# Reshaping a minibinder against RsfS

The target, ribosomal silencing factor RsfS from Erysipelotrichaceae: MNEILKKAVHALDEKKANRITVYDFREINPYMEYVVIASASNQRQVWALADHVVDSAKEAGYDLRAIEGTRESRWVLVDLHDVVVHVFLEEEREHYGLEKLYADVPRLEAL

The starting binder, an 80-residue miniprotein: MSEEIKELLDYIEELRKLSSFEKIKKDPKYFEKFKKLLKKAFPDKEFTEDHFEDLFPEFMMLRVGNGKIAENLVNMVLER

In silico complex, binder last:
Amino acid sequence: MNEILKKAVHALDEKKANRITVYDFREINPYMEYVVIASASNQRQVWALADHVVDSAKEAGYDLRAIEGTRESRWVLVDLHDVVVHVFLEEEREHYGLEKLYADVPRLEAL
Amino acid sequence: MSEEIKELLDYIEELRKLSSFEKIKKDPKYFEKFKKLLKKAFPDKEFTEDHFEDLFPEFMMLRVGNGKIAENLVNMVLER
Repeated sequence: MNEILKKAVHALDEKKANRITVYDFREINPYMEYVVIASASNQRQVWALADHVVDSAKEAGYDLRAIEGTRESRWVLVDLHDVVVHVFLEEEREHYGLEKLYADVPRLEAL
Repeated sequence: MSEEIKELLDYIEELRKLSSFEKIKKDPKYFEKFKKLLKKAFPDKEFTEDHFEDLFPEFMMLRVGNGKIAENLVNMVLER
């Protein structure tokens, strides 16, 4: 199990993210290994979840490649190189239909 | 995957390495090239300007790792 993946999922869980879903991209492309998608219940939680992922990754010695979004965003992306974390406000997530988009991408069942 | 879809996805990755999406949005040349590459990759699809405006941020932010996912994303936006 990828250690930064475990840290990212744990950070999201600690802050009560909903519907944490992990997609395994290792057989799909050379650019990263995992995509993590999580939902926030309200606007303030979107940034709080993303920020906690960043803090947890840095504390464990992992490099932040990029963060896209702000405290006001409904969708924040945290790029940890091999792991990319998306935090959505729940209704924003429903708009994009991610389960259909990634229908052929293996999901990890348990972490 | 087709060479045209590969060219599109490689361009998206180049943009991610180049700058943040907020900065990419400020210079229209990136969006204009995206539109050209998207039309090349999916020549049988009809795109409106609204479709391009939806697809660019989604390609940039969501991880579209192969031709199947790229096709899924395009079809989903066209169906909205």

The site on RsfS spanned strand residues such as Glu68, Trp75 and Asp79, a loop around Tyr31, and a largely helical stretch from His95 to Tyr102. The binder met it mainly with its fourth and fifth helices and the loop between them.

All structures and binding effects here were computed, and none was measured in a lab. Each mutant was built on the baseline, the best design up to that point, and compared with it.

## 1. S20K+E58W+M61Y

The predicted effect of S20K+E58W+M61Y was much weaker binding. The binder's Glu58 had rested against target Tyr96 and its Met61 against Trp75 and Leu77, while Ser20 only grazed target Glu68. The mutant could not be placed reliably on RsfS. Two new rings may have crowded the interface, but there were no dependable contacts to confirm it.

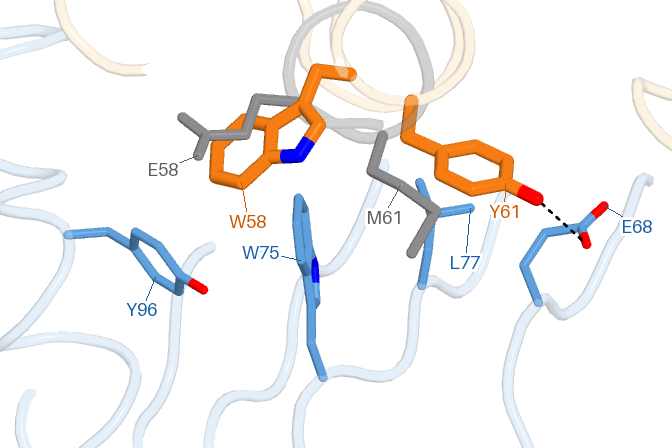
M61Y and E58W near target Glu68, Trp75, Leu77 and Tyr96, with old side chains gray, new ones orange and target residues blue. The close-ups each come from a single predicted structure, whose polar contacts are dashed; only those that persist from model to model count as bonds in the text.

## 2. M60F

What M60F did, basically, was give predicted binding a large boost. Met60, in the fourth helix, had made no lasting contact, whereas Phe60 lay against target Glu68. A rigid ring may cover that side chain's carbon stem better than a flexible methionine does.

The binder's loop also adjusted: Arg63 traded a backbone hydrogen bond with target Tyr102 for one with Asn29, and Asn66 gained one to the backbone of target Ile28. This mutant became the baseline.

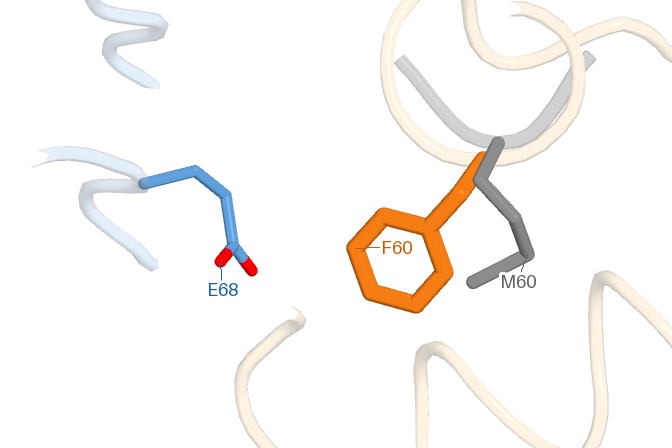
M60F beside target Glu68.

## 3. K36E+G65A+N72K

With K36E+G65A+N72K in place, the binder outperformed the baseline in the predictions. Its position 36 stayed off the target. In the loop, Gly65 had only brushed target Asn29, but Ala65 set its methyl group against Tyr31. In the fifth helix, Asn72 had hardly reached target Leu101, while the longer Lys72 lay along it and hydrogen-bonded to the backbone of Lys100.

Either new contact could have helped. All three replacements were carried forward.

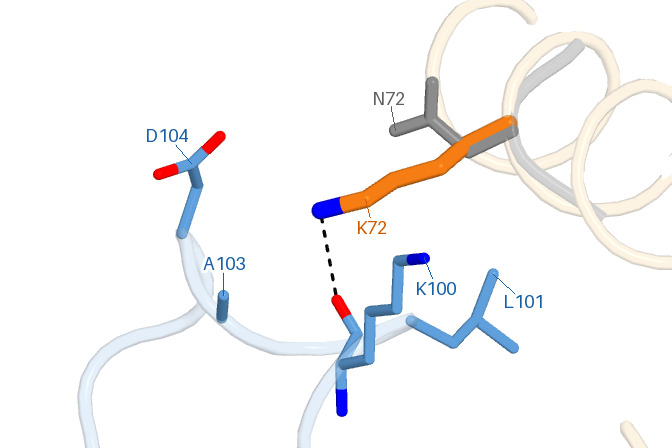
N72K with target Lys100, Leu101, Ala103 and Asp104.

## 4. D54E

The D54E change was predicted to be about neutral for binding. Asp54, in the fourth helix, had no stable partner, and the extra carbon of Glu54 let it hydrogen-bond to target His95. Such a bond may gain little when water can satisfy both groups equally well. The baseline stood.

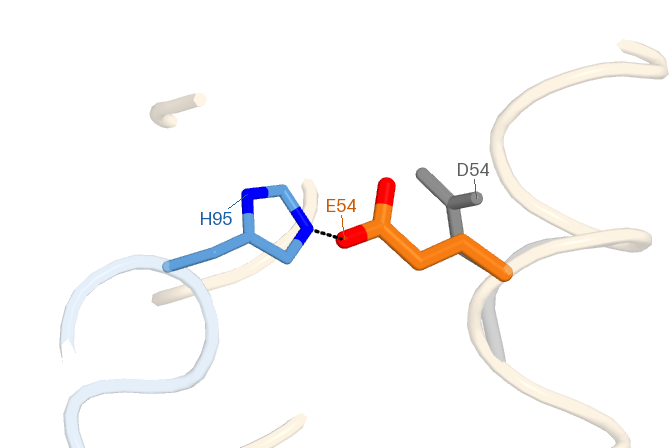
D54E and target His95.

## 5. K72S+M76Q+R80Y

The expected effect of K72S+M76Q+R80Y was far weaker binding. Ser72 lost the lysine's hydrogen bond and scarcely reached target Leu101. Polar Gln76 only skimmed target Gly97, Lys100 and Leu101, where methionine had nestled. Tyr80 gave up the arginine's hold on target His95. The binder's fifth helix thus loosened along its length, and the mutant was dropped.

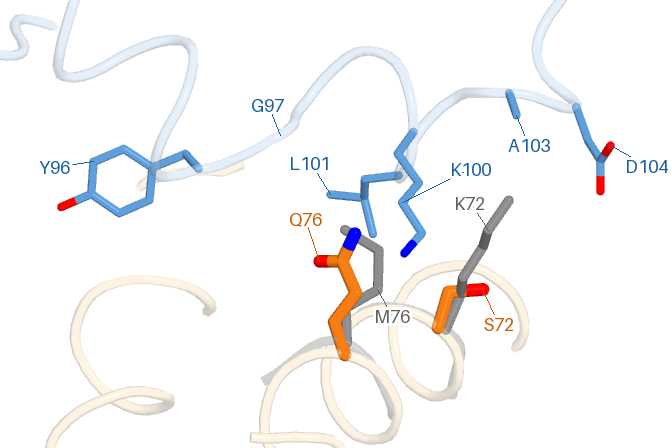
M76Q and K72S opposite target Tyr96, Gly97, Lys100 and Leu101.

## 6. F21Y

F21Y reduced modelled binding. Position 21, in the second helix, kept its backbone hydrogen bond to target Glu68. However, the binder's Phe60 lost contact with that glutamate, and its Arg63 left target Leu77 and approached the like-charged Arg65. The added hydroxyl may have disturbed its neighbours, so Phe21 stayed.

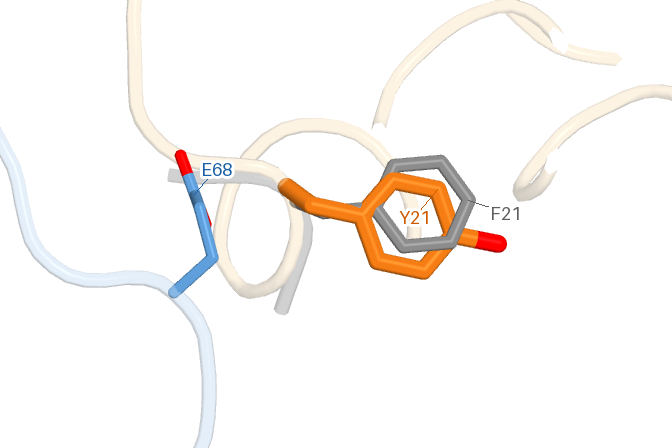
F21Y next to target Glu68.

## 7. F21W

With F21W in place, the binder roughly matched the baseline's predicted binding. Trp21 made the same backbone hydrogen bond to target Glu68, and nothing else shifted. Bulk alone therefore seemed an unlikely cause of tyrosine's trouble. The replacement was not kept.

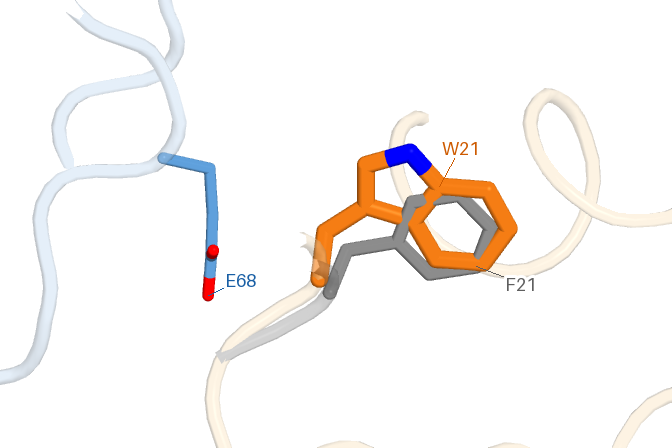
F21W next to target Glu68.

## 8. M61Y

The M61Y change, this time alone, hurt predicted binding. In the fourth helix, Met61 and Tyr61 both touched target Glu68 and Trp75, so the contacts did not explain the loss. A flexible methionine may simply fit this spot better than a stiff ring, and it was retained.

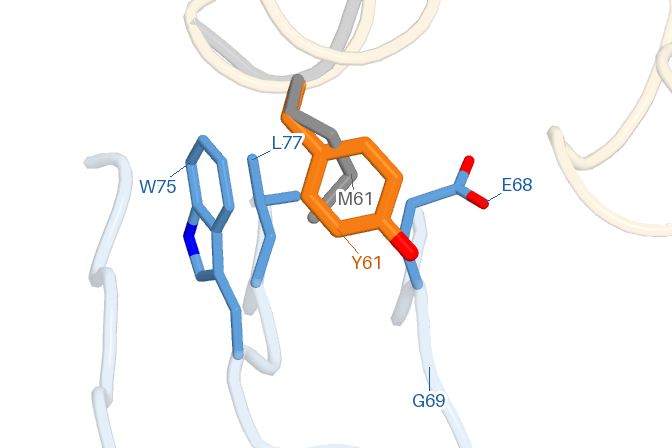
M61Y among target Glu68, Gly69, Trp75 and Leu77.

## 9. F21W+M61A+L62N

The computed effect of F21W+M61A+L62N was a steep drop in binding. The binder's Met61 and Leu62 had both leaned on target Trp75, with Leu62 also reaching Leu98. No trustworthy complex emerged for the mutant, which was discarded. Since F21W had been harmless alone, the probable cause was shrinking one of these hydrophobic side chains, making the other polar, or both.

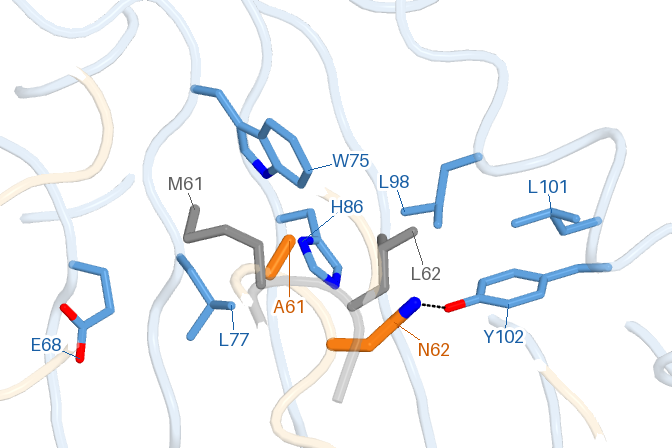
L62N and M61A near target Trp75, Leu77, Leu98 and Leu101.

## 10. A65V+R80Q

What A65V+R80Q did was cut predicted binding sharply. The branched Val65 met target Phe25 and Asn29 instead of Tyr31, and the neighbouring binder residues Arg63 and Asn66 lost contacts with the same target loop. At the binder's far end, Gln80 lost the arginine's hydrogen bond to target His95. Either change could have been costly, and neither was kept.

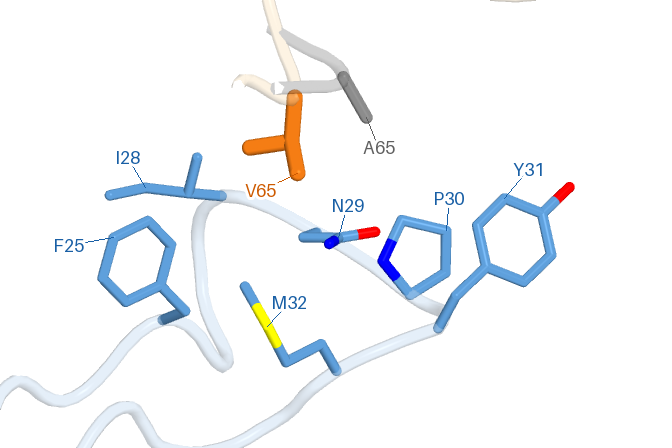
A65V against target Phe25, Ile28, Asn29 and Tyr31.

## 11. R63V+A65L

With R63V+A65L in place, the binder was predicted to underperform the baseline. Its Arg63 had laid a long stem against target Met32 and Leu77 while forming a salt bridge with Asp79. Val63 touched target Leu77 and Val84 but had no charge to offer, and the backbone bond to Asn29 went too. Leu65, despite its size, lost target Tyr31 and found no other partner. The baseline was unchanged.

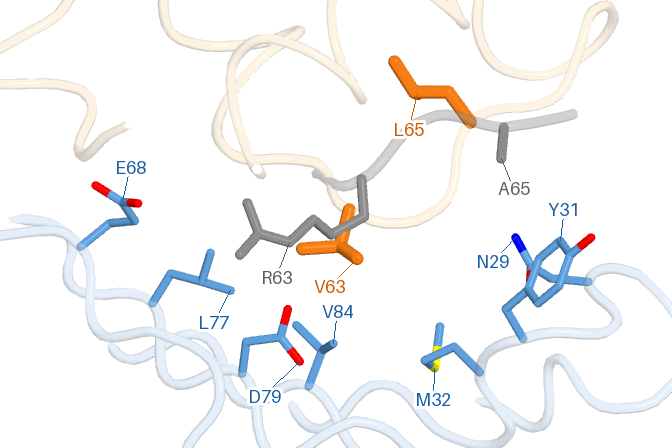
R63V and A65L with target Tyr31, Met32, Leu77, Asp79 and Val84.

## 12. E58N+L62E

The E58N+L62E change badly hurt modelled binding. The shorter Asn58 retained only a glancing contact with target Tyr96. Glu62 left target Trp75 and Leu98 for Leu101 and Tyr102, hydrogen-bonding to the latter. That bond probably could not repay the cost of putting a charge in a greasy pocket. Both replacements were set aside.

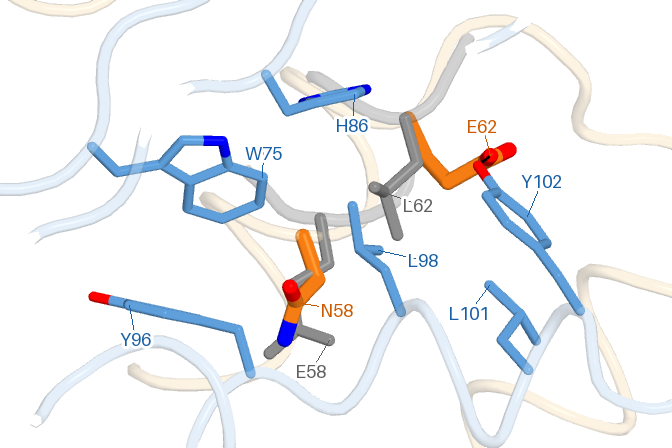
L62E and E58N near target Trp75, Tyr96, Leu98 and Tyr102.

## 13. E13Q+P57K

The predicted effect of E13Q+P57K was stronger binding. In the first helix, Gln13 touched target Tyr31 as glutamate had, and the binder's Arg16 joined it there. In the fourth, Pro57 had been off the target, whereas Lys57 lay against Trp75, which the binder's Glu58 now reached too.

Lysine's long, positively tipped chain suits an aromatic ring, and removing proline may have relaxed the helix, though neither replacement was tested alone. The pair entered the baseline.

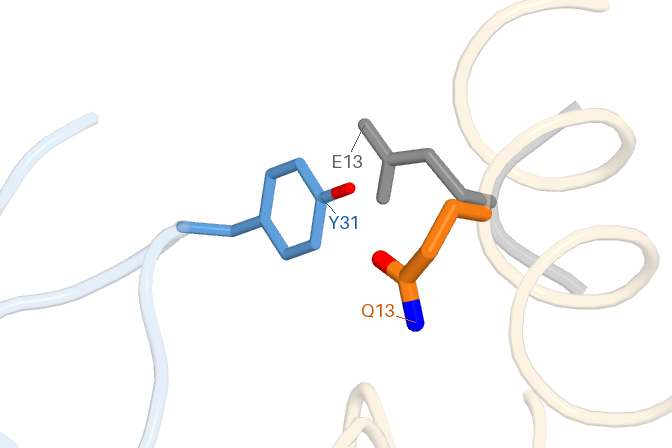
E13Q beside target Tyr31.

## 14. E58L+A65P+K72N

Basically, E58L+A65P+K72N caused a large fall in predicted binding. Leu58 kept the glutamate's partners, target Trp75 and Tyr96. Pro65 sat against target Phe25, Ile28 and Asn29, while Tyr31 lost the binder's positions 13, 16 and 65. Asn72 gave up the lysine's hydrogen bonds to the backbone of target Lys100 and Leu101. The contacts pointed toward the latter two replacements, and none was kept.

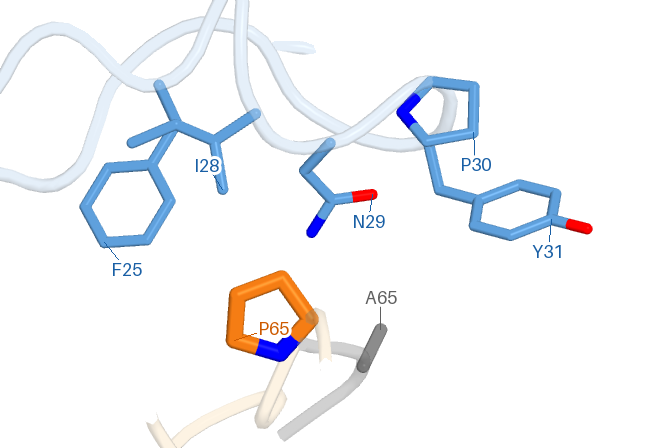
A65P with target Phe25, Ile28, Asn29 and Tyr31.

## 15. L62W

With L62W in place, the binder fell short of the baseline's computed binding. Trp62 kept target Trp75 and Leu98 and added Ile37, His86, Phe88, Leu101 and Tyr102. Yet the binder's Lys57 and Glu58 came off Trp75, and its Arg16 came off Tyr31. The large ring may have filled its pocket by prying the neighbouring surfaces apart. Leucine stayed.

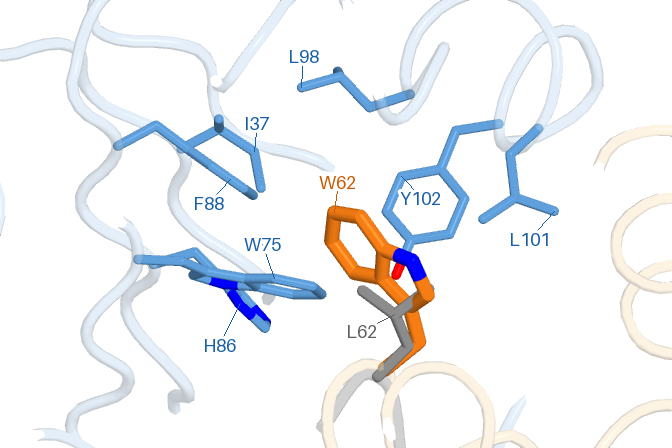
L62W among target Ile37, Trp75, His86, Phe88, Leu98 and Tyr102.

## 16. L73F

The L73F change was predicted to hurt binding. In the fifth helix, Phe73 touched target Leu101 just as leucine had, while the binder's Arg16 and Lys57 lost target Tyr31 and Trp75. The extra bulk may have nudged the binder out of position, so it was not adopted.

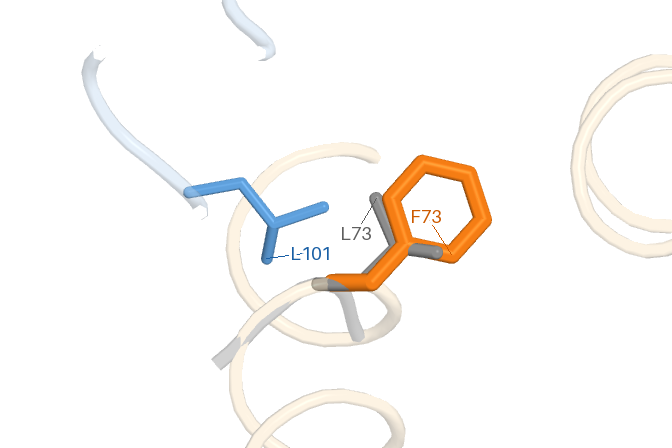
L73F against target Leu101.

## 17. L62H+R63M+E79S

The expected result of L62H+R63M+E79S was much weaker binding. His62 still met target Trp75 and Leu98, but brought a polar ring to that hydrophobic patch. Met63 kept target Met32 while losing the Asp79 salt bridge and the Asn29 backbone bond. The binder's Glu79, in the fifth helix, had only grazed target Lys100, so losing that contact with Ser79 probably mattered least. The mutant was dropped.

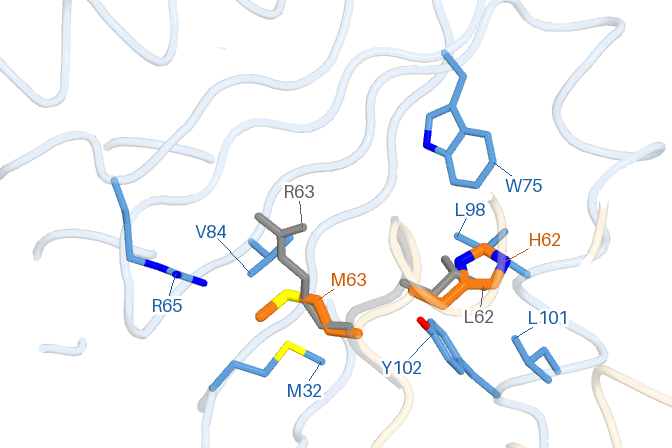
R63M and L62H near target Met32, Trp75, Val84 and Leu98.

## 18. F60L+M61V

What F60L+M61V did was lower predicted binding. Leu60 lost the ring's contact with target Glu68, and the shorter Val61 also left Glu68, touching Trp75 and Leu77 instead. The binder's Arg63 formed a salt bridge with that glutamate, apparently without making up the difference. The baseline held.

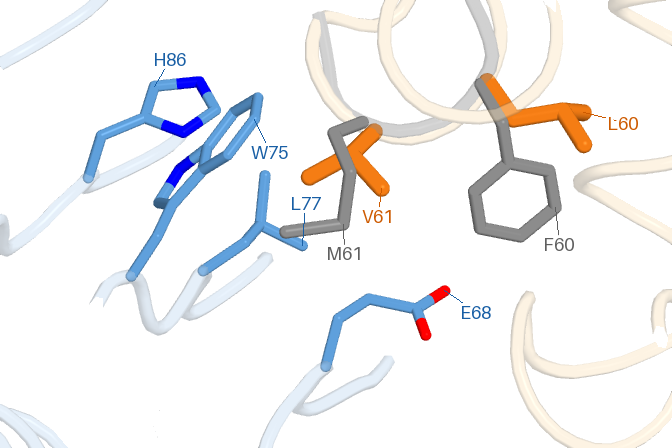
M61V and F60L with target Glu68, Trp75 and Leu77.

## 19. F21L

With F21L in place, the binder was predicted to roughly match the baseline. Leu21 preserved the backbone hydrogen bond to target Glu68, suggesting that this position did not need a ring. Phe21 was left in place.

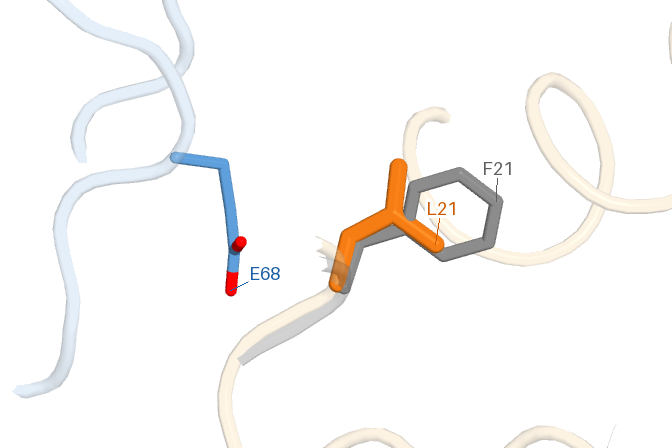
F21L next to target Glu68.

## What RsfS wants from a binder

The best design was mutant 13, which carried E13Q+K36E+P57K+M60F+G65A+N72K and was predicted to bind far better than the start, with a confidently modelled interface.

Its sequence: MSEEIKELLDYIQELRKLSSFEKIKKDPKYFEKFKELLKKAFPDKEFTEDHFEDLFKEFFMLRVANGKIAEKLVNMVLER

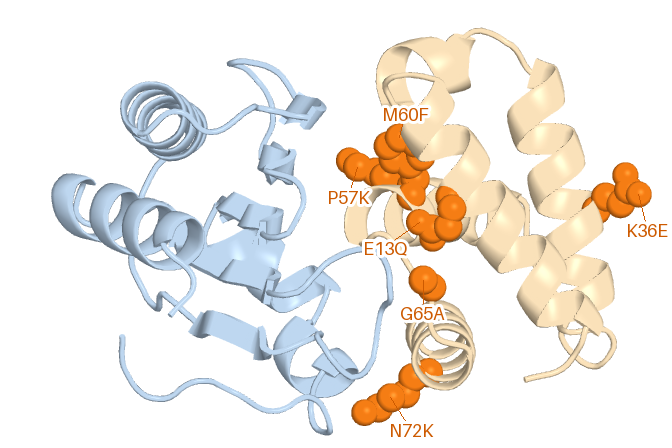
The final complex, with RsfS pale blue, the binder pale orange and side chains that differ from the start as orange spheres.

The predictions favored a snug hydrophobic center on the binder's fourth helix: Phe60 over target Glu68, flexible Met61 against Trp75, and Leu62 against Trp75 and Leu98. Phe60 was the only gain traced to a single replacement. The long side chains of binder Lys57 and Glu58 completed the cover of target Trp75.

In the binder's loop, they favored Arg63, which paired with target Asp79, and a small Ala65, which shared target Tyr31 with binder Gln13 and Arg16. Along the fifth helix, they favored aliphatic Ile69, Leu73 and Met76 around target Leu101, Lys72 reaching the target backbone, and Arg80 beside target His95. Much of this evidence came from combined replacements, and Ile69 was never varied.

The predictions argued against larger rings at binder positions 61, 62 and 73 and against tyrosine at the otherwise tolerant position 21. Less directly, they disfavored polar residues at 62, anything bigger than alanine at 65, and giving up Arg63 or Lys72. Extra contacts did little for predicted binding when they displaced the ones around them.